The target was ubiquitin from Paenibacillus.

Target sequence: MPTALTTFQFKGNGAKVIDLELSLSLTAGQCLELLKQASWLPDDWEFKCEVSSTGEAWAELGLEVLLADVIQGDGSIIRILPY

Starting nanobody sequence: EVQLVESGGGVVQPGGSLRLSCAASGFTDSDSTDYWYRQAAGIERELIASITSGGTTDYVDSVKGRFTISRDNSENTMYLQMNSLRAEDTGLYYCARRVPFPTRNGFPPGVYMRYWGQGTLVTVSS

Predicted starting complex, target first:
């Protein structure tokens, strides 16, 4: 699986968005870890994720889930919610 | 603070030519890939050309032989030369740049930042 353009939306205090091109061999949890390593997410918080292909209908995204199993192409949105 | 700014769009007759520019500012010196996309009204944005920092280019079939992407690293600017324009080429043209994603542990493979310009309008009208 190649990469896909993916939008991350942080829905905590100070809401923000980042657009990344990601290998679909990553899990959602690995993506959160990379965002922490980039200081885009706080290191000491727990998060849950939801995914949408349209921005209108959202599905729960477990952190162990491989992106290739839920992302079909460019334009998917993952929203990140503080727990 | 990074920025991409397109210029060079306008109105041209079928068969005419335009040269689009994309000026990049605020980027650090890194291995990047540059892109041109276009979007006609009511249609999804389409990748039409790409160029790597090493000069490797690629094009969608509908523009091959008519469009040329190029890059001037000394001026941090990329270009799209558009020849033999057709009505179907009408749309909003965006440049984009992909750079490695920085973390405190370096640049993980397979993860990139993608930046976009705001677009320049090309109208091909008889």
């Amino acid at each position: 699986m190649p990469t896909a353009l993916t939008t991350f939306q942080f829905k905590g205090n100070g809401a923000k968005v980042i657009d990344l091109e990601l290998s679909l061999s990553l899990t959602a949890g690995q993506c959160l870890e990379l965002l922490k390593q980039a200081s885009w997410l706080p290191d000491d918080w727990e998060f849950k994720c939801e995914v949408s292909s349209t921005g209108e209908a959202w599905a729960e995204l477990g952190l162990e889930v491989l992106l290739a199993d839920v992302i079909q192409g460019d334009g998917s949105i993952i929203r990140i919610l503080p727990y | 603070e990074v920025q991409l700014v397109e210029s060079g769009g306008g109105v041209v007759q079928p068969g005419g030519s335009l040269r689009l520019s994309c000026a990049a500012s605020g980027f650090t010196d890194s291995d990047s890939t540059d892109y041109w996309y276009r979007q006609a009204a009511g249609i999804e944005r389409e990748l039409i050309a790409s160029i790597t920092s090493g000069g490797t280019t690629d094009y969608v079939d509908s523009v091959k032989g008519r469009f040329t992407i190029s890059r001037d690293n000394s001026e941090n600017t990329m270009y799209l030369q558009m020849n033999s324009l057709r009505a179907e080429d009408t749309g909003l043209y965006y440049c984009a740049r992909r750079v490695p994603f920085p973390t405190r542990n370096g640049f993980p493979p397979g993860v990139y930042m993608r930046y976009w310009g705001q677009g320049t309008l090309v109208t091909v009208s008889s």

All structures and effects on binding described here were predicted by computation, and none was measured in a laboratory.

## Variant 1: Asp29Tyr + Ser30Thr

With Asp29Tyr + Ser30Thr, predicted target engagement was comparable to that of the starting nanobody. Both positions lay in the binder's CDR1 loop and made no consistent contact with the target before or after mutation, which probably explains the indifference. The starting sequence remained the template, the best design so far and the basis for the next variant.

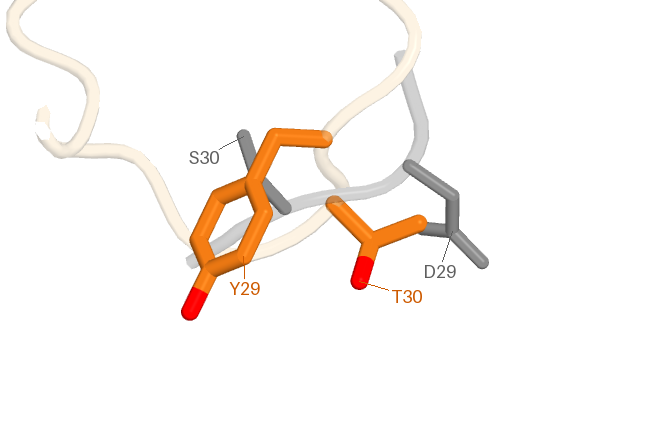
Asp29Tyr + Ser30Thr, with the old binder superimposed on the new pose, old side chains in gray and new ones in orange; target residues, blue in other close-ups, are too distant to appear. Dashes in these pictures mark polar contacts in a single prediction; the discussion ignores those that don't recur across predictions.

## Variant 2: Tyr112Leu + Arg114His

The predicted outcome of Tyr112Leu + Arg114His, both in CDR3, was a gain in binding. Leu112 kept the tyrosine's packing and backbone hydrogen bond with target Glu21. His114 gave up a salt bridge to that glutamate, stayed against target Leu5, and added packing and a backbone hydrogen bond with target Asp19.

Binder Phe101 and Val111 also gained contacts with target Ile18 and Leu20, respectively, although binder Arg104 lost its hydrogen bonds to the target helix. Closer pairing along the target strand may have outweighed that loss. The double mutant became the template.

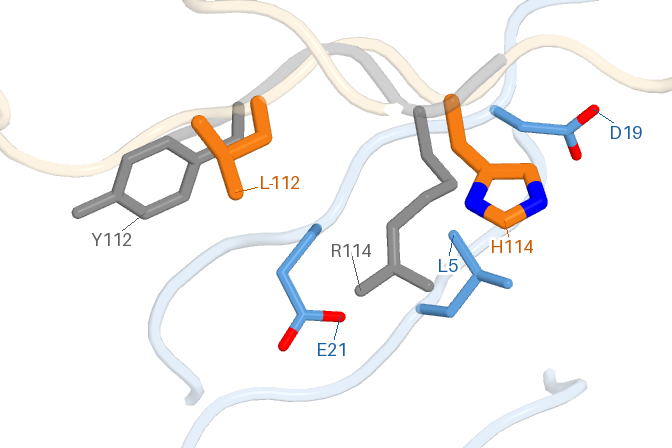
Tyr112Leu + Arg114His beside target Leu5, Asp19 and Glu21.

## Variant 3: Arg98Tyr + Val111Lys

Arg98Tyr + Val111Lys was predicted to be strongly affinity-reducing and was discarded. In the template, binder Arg98 formed a salt bridge with target Glu21, and binder Val111 rested on target Leu20 and Leu22. The variant could not be placed reliably on the target, so its contacts were unknown. Removing a charge pair and bringing a charge to a hydrophobic patch were both plausible causes.

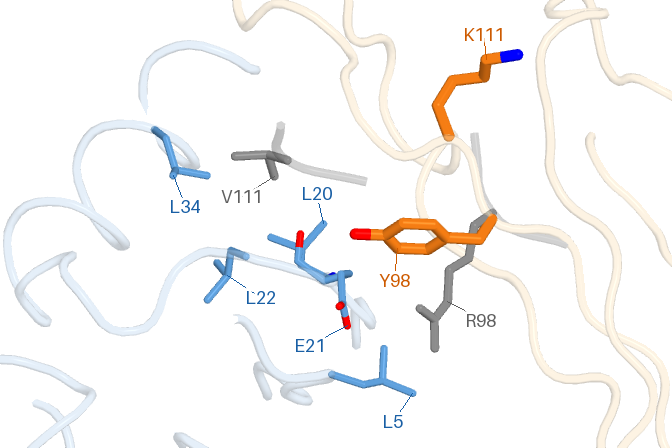
Arg98Tyr + Val111Lys superimposed on the template's pose, with target Leu5, Leu20, Glu21, Leu22 and Leu34.

## Variant 4: Pro108Leu

Pro108Leu reduced modelled target engagement relative to the template. The CDR3 proline had touched target Leu26 and Leu34, whereas leucine reached only Leu34. Binder Phe101 also lost target Ile18, and the return of binder Arg104's hydrogen bonds to the helix did not compensate. Proline restricts the backbone and may have held the loop in a favorable shape, and it stayed in the template.

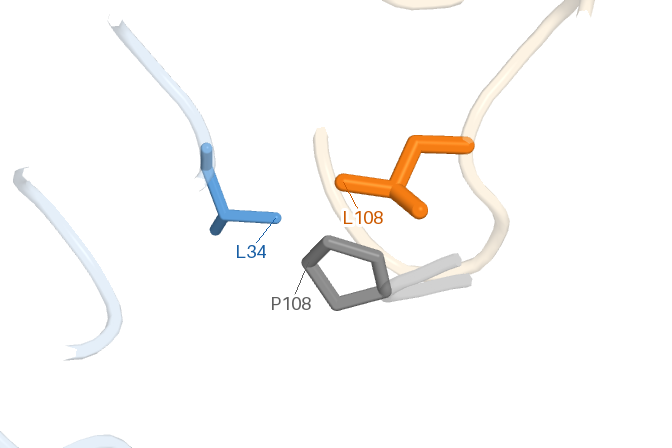
Pro108Leu near target Leu34, with the old binder superimposed on the new pose.

## Variant 5: Phe101Tyr + Leu112Lys + His114Tyr

The computed outcome of Phe101Tyr + Leu112Lys + His114Tyr was no real change in binding. Tyr101 occupied much the same hydrophobic patch as phenylalanine, keeping target Ile18, Leu20 and Ala38 while exchanging Leu34 for Leu35. Lys112 lost its packing on target Glu21, which Tyr114 now touched, and both retained their backbone bonds to the strand. Such bonds need no particular side chain, which may explain the tolerance. The template was kept.

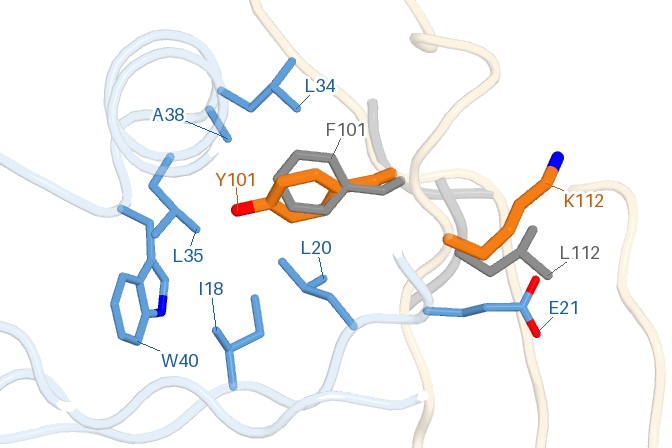
Phe101Tyr + Leu112Lys among target Ile18, Leu20, Glu21, Leu34, Leu35 and Ala38.

## Variant 6: Arg98Ser + Arg104Asn + Val111Thr

Arg98Ser + Arg104Asn + Val111Thr sharply lowered predicted affinity and was not retained. Serine lost the salt bridge to target Glu21. Threonine, similar in shape to valine but polar, no longer sat firmly on target Leu20 and Leu22. Binder position 104 only grazed target Gln37 with either side chain, so suspicion fell on positions 98 and 111, the pair also altered in variant 3.

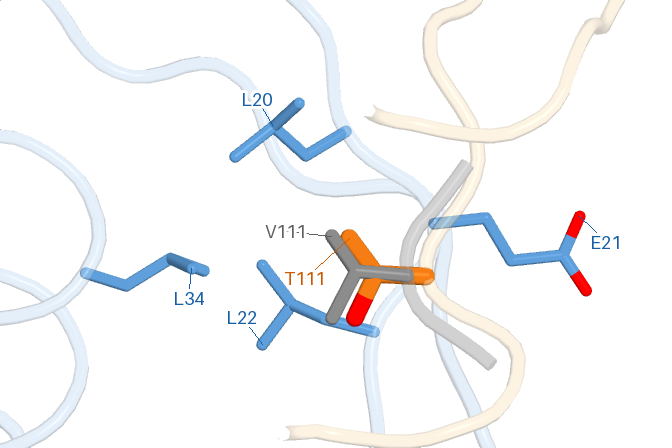
Val111Thr with target Leu20, Glu21, Leu22 and Leu34.

## Variant 7: Leu112Val + His114Tyr

With Leu112Val + His114Tyr, predicted engagement fell far below that of the template, which was kept. The backbone bonds to target Glu21 and Asp19 survived, and the loss of packing between binder position 114 and Asp19 hardly explained so large an effect. Since Tyr114 had been tolerated in variant 5, the β-branched valine or the combination may have been responsible.

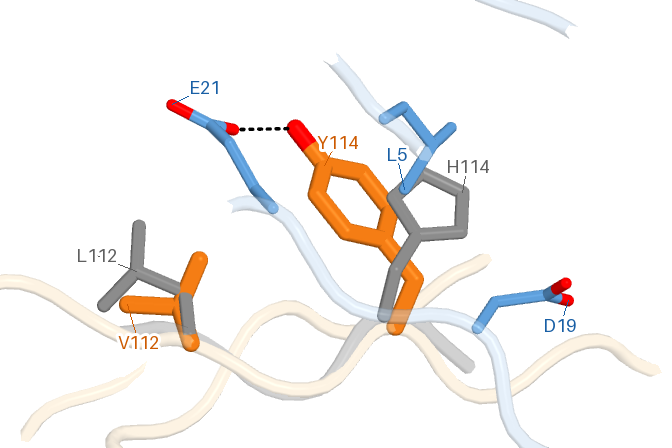
Leu112Val + His114Tyr alongside target Leu5, Asp19 and Glu21.

## Variant 8: Ser32Tyr + Pro102Arg + Leu112Tyr

Ser32Tyr + Pro102Arg + Leu112Tyr produced a predicted gain in binding. The mutated sites offered little explanation: position 32 in CDR1 had no lasting contact, position 102 still only brushed target Ala38, and the restored Tyr112 met target Glu21 as leucine had.

Elsewhere, binder Thr103 settled against target Gln37 and Ala38, and binder Arg104 regained its hydrogen bond to the backbone of target Lys36, while binder Phe101 and Val111 lost target Ile18 and Leu20. The loop may have shifted toward the helix, but no single mutation could be credited. All three entered the template.

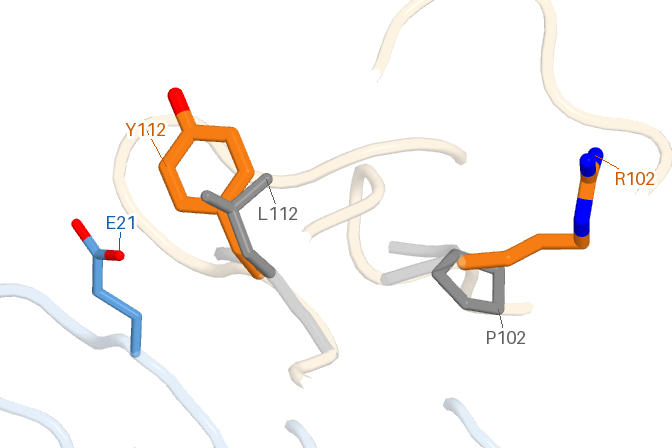
Pro102Arg + Leu112Tyr, shown with target Glu21.

## Variant 9: Thr103Asp + Arg104Tyr

Thr103Asp + Arg104Tyr was computed to be affinity-reducing and was set aside. Both new residues still lay against the target helix, but Tyr104 lacked arginine's bond to the target Lys36 backbone and its salt bridge with target Asp43. Binder Asn105, Gly110 and Val111 also lost contacts with target Gln37, Ser23 and Leu22, respectively. The cost may therefore have come from a disturbance spread along CDR3.

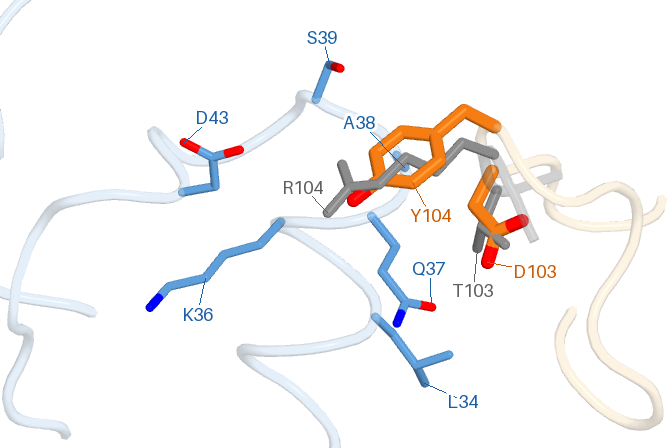
Thr103Asp + Arg104Tyr near target Leu34, Lys36, Gln37, Ala38 and Asp43.

## Variant 10: Thr103Ala + Arg104Leu + Met113Trp

Thr103Ala + Arg104Leu + Met113Trp weakened predicted engagement relative to the template. Tryptophan kept methionine's contacts with target Ile18 and Leu20 and extended to Leu35, Ala38 and Trp40. However, binder Ala103 and Leu104 only skimmed the helix, without arginine's hydrogen bonds or salt bridge, and binder Pro108 left target Leu34. Either the added hydrophobic contact failed to repay these losses or the bulky ring helped cause them. The variant was dropped.

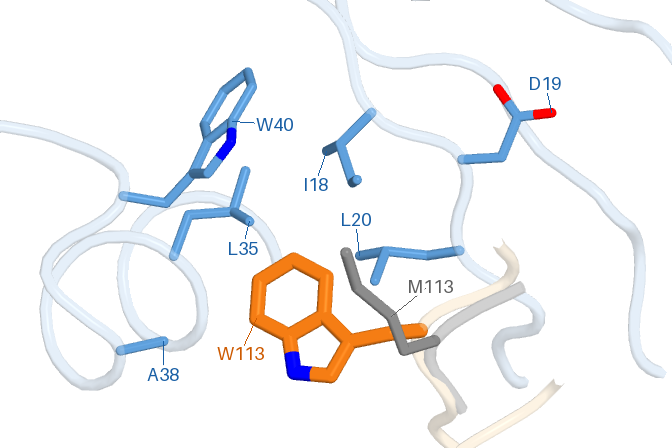
Met113Trp among target Ile18, Asp19, Leu20, Leu35, Ala38 and Trp40.

## Variant 11: Arg98Trp + Arg104Pro

The predicted outcome of Arg98Trp + Arg104Pro was a large loss of binding, and the template stood. No dependable model of the complex emerged. The mutations removed the salt-bridge partners of target Glu21 and Asp43, and proline, which constrains the backbone and lacks an amide hydrogen, may have distorted the loop beside target Gln37. Once again, a severe loss accompanied replacement of binder Arg98.

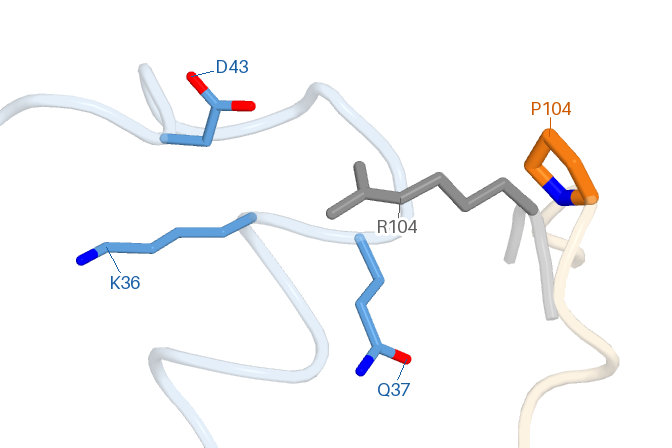
Arg104Pro with target Lys36, Gln37 and Asp43.

## Variant 12: Met113Arg

Met113Arg was predicted to be affinity-enhancing. Arginine lay against target Ile18 and Leu20 as methionine had, presumably using the hydrocarbon part of its side chain. Its charge may have suited this acidic strand, although no new salt bridge appeared. Binder Phe101 recovered target Ile18, binder His114 traded packing on target Asp19 for a hydrogen bond to Glu21, and binder Gly110 lost its backbone bond to target Ser23. Here the gain belonged to one mutation, which joined the template.

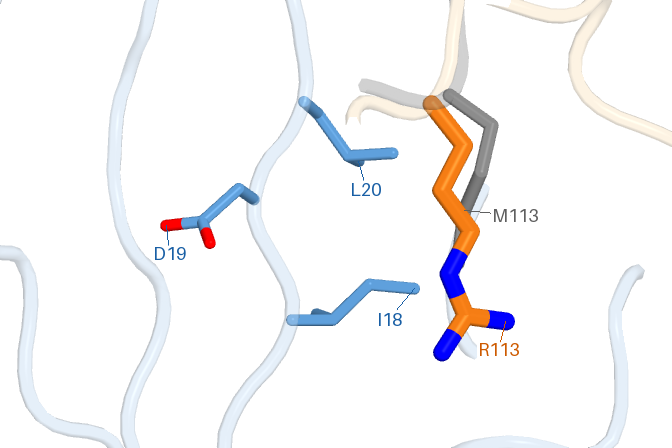
Met113Arg beside target Ile18, Asp19 and Leu20.

## Variant 13: Asn105Gly + His114Phe

Asn105Gly + His114Phe left modelled engagement comparable to the template's, and neither mutation was adopted. Binder Asn105 had been only marginally in contact with target Gln37, so glycine sacrificed little. Phe114 lost the hydrogen bond to target Glu21, but preserved the contact with target Leu5 and the backbone bond to Asp19, against which it also packed. These exchanges appeared to balance.

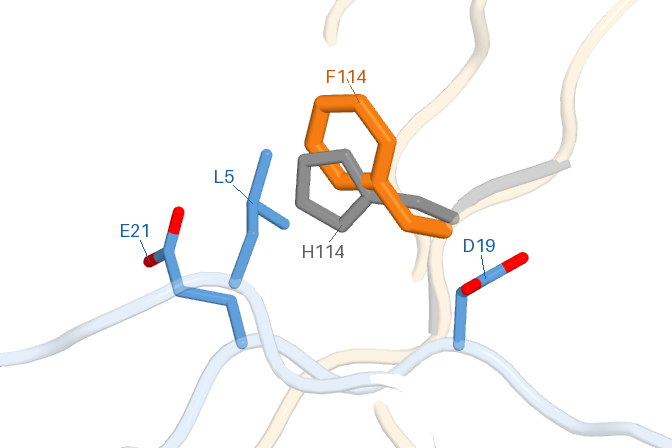
His114Phe with target Leu5, Asp19 and Glu21.

## Variant 14: Arg104Thr + Gly110Asn + Tyr112Leu

Arg104Thr + Gly110Asn + Tyr112Leu brought no real change in predicted binding. Of arginine's contacts, Thr104 kept only the backbone bond to target Gln37, and Leu112 likewise kept only its backbone bond to target Glu21. Asn110 added a backbone bond to target Ser23 and packing on Leu26. Either these additions offset the losses or the lost contacts had contributed little. The template was unchanged.

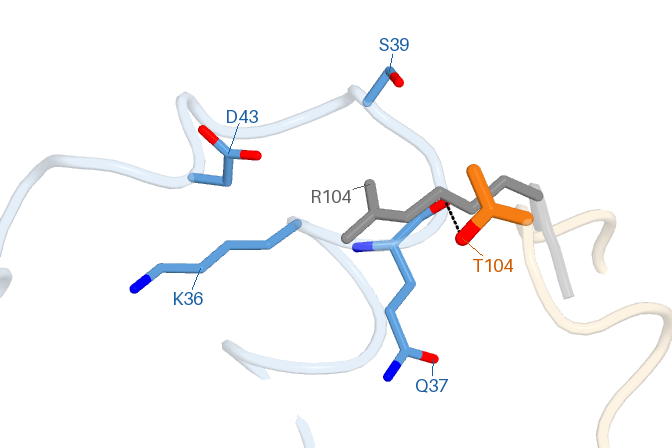
Arg104Thr near target Lys36, Gln37, Ser39 and Asp43.

## Variant 15: Pro108Val + Gly110Asn

Pro108Val + Gly110Asn was computed to be affinity-neutral and was not carried forward. Valine preserved proline's contact with target Leu34, while Asn110, like glycine, scarcely reached target Glu21 and Leu22. The proline ring thus seemed dispensable. Compactness might explain why valine was tolerated when leucine had not been, though the two were tested in different sequence backgrounds.

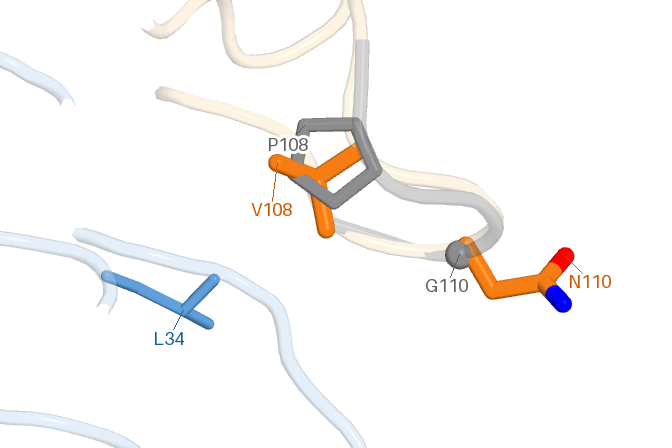
Pro108Val + Gly110Asn, shown with target Leu34.

## Variant 16: Gly110Arg

With Gly110Arg, predicted engagement stayed about level with the template. Where glycine had made only glancing contact, arginine packed against target Ser23, hydrogen-bonded to it through backbone and side chain, and bonded to the backbone of target Met1. The cost of ordering and desolvating a long, charged side chain may have cancelled these additions. Glycine was retained.

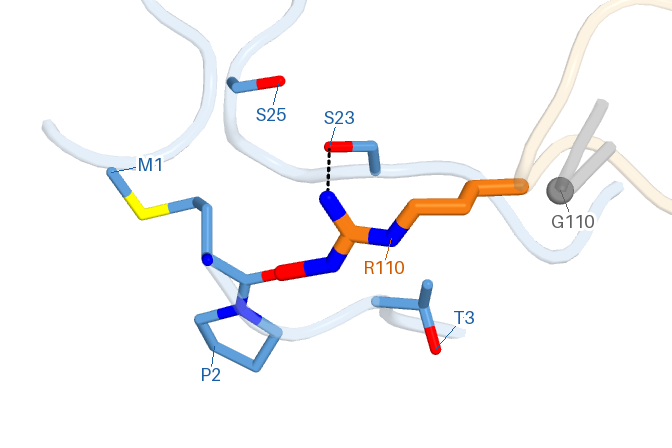
Gly110Arg beside target Met1, Pro2, Thr3, Ser23 and Ser25.

## Variant 17: Arg104Asn

The predicted outcome of Arg104Asn was essentially unchanged binding, so arginine stayed. Asparagine lost the bonds to target Lys36 and Asp43, kept the packing and backbone bond with target Gln37, and added hydrogen bonds to the Gln37 backbone and to target Ser39. This single mutation indicated that the Asp43 salt bridge was replaceable, and it supported attributing the loss in variant 6 to binder position 98, position 111 or both.

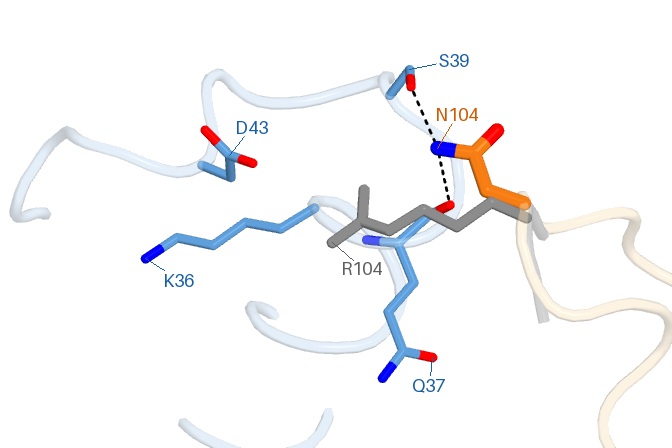
Arg104Asn with target Lys36, Gln37, Ser39 and Asp43.

## The resulting design

The best design was variant 12, with predicted binding far better than that of the starting nanobody. It carried Ser32Tyr + Pro102Arg + Met113Arg + Arg114His, position 112 having returned to tyrosine.

Final sequence: EVQLVESGGGVVQPGGSLRLSCAASGFTDSDYTDYWYRQAAGIERELIASITSGGTTDYVDSVKGRFTISRDNSENTMYLQMNSLRAEDTGLYYCARRVPFRTRNGFPPGVYRHYWGQGTLVTVSS

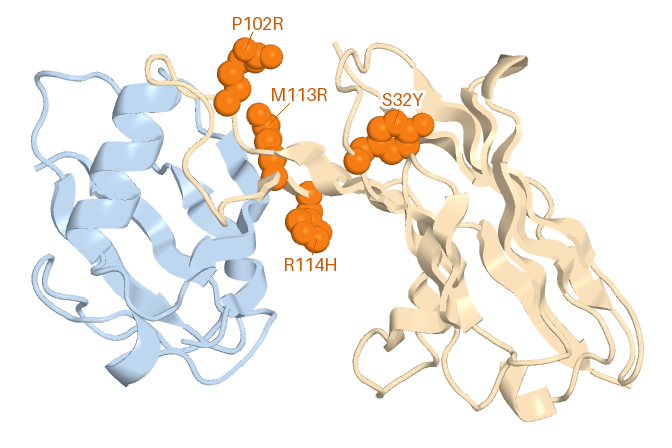
The whole final complex, with the target in pale blue, the binder in pale orange and side chains that differ from the start as orange spheres.

The predictions favored a CDR3 that paired with the target strand while covering the adjacent helix. Along the strand, binder positions 112 and 114 made backbone bonds to target Glu21 and Asp19. Tyrosine or leucine served at 112, and histidine or phenylalanine at 114, against target Leu5. Between them, arginine was preferred to methionine at 113.

The target's hydrophobic surface was matched by an aromatic ring at binder position 101, over target Ile18, Leu20 and Ala38, and by compact proline or valine at binder position 108, against target Leu34. At the end of the helix, the predictions favored keeping binder Thr103 and a polar residue at 104, where arginine, asparagine and threonine could all maintain the backbone bond to target Gln37.

Above all, the predictions favored preserving binder Arg98 opposite target Glu21, together with a nonpolar Val111. Every variant that replaced either fared far worse, although neither was mutated alone. Also best avoided in the binder were Leu108, Val112 combined with Tyr114, and the joint replacement of Thr103 and Arg104 with a bulky, largely hydrophobic residue at 104.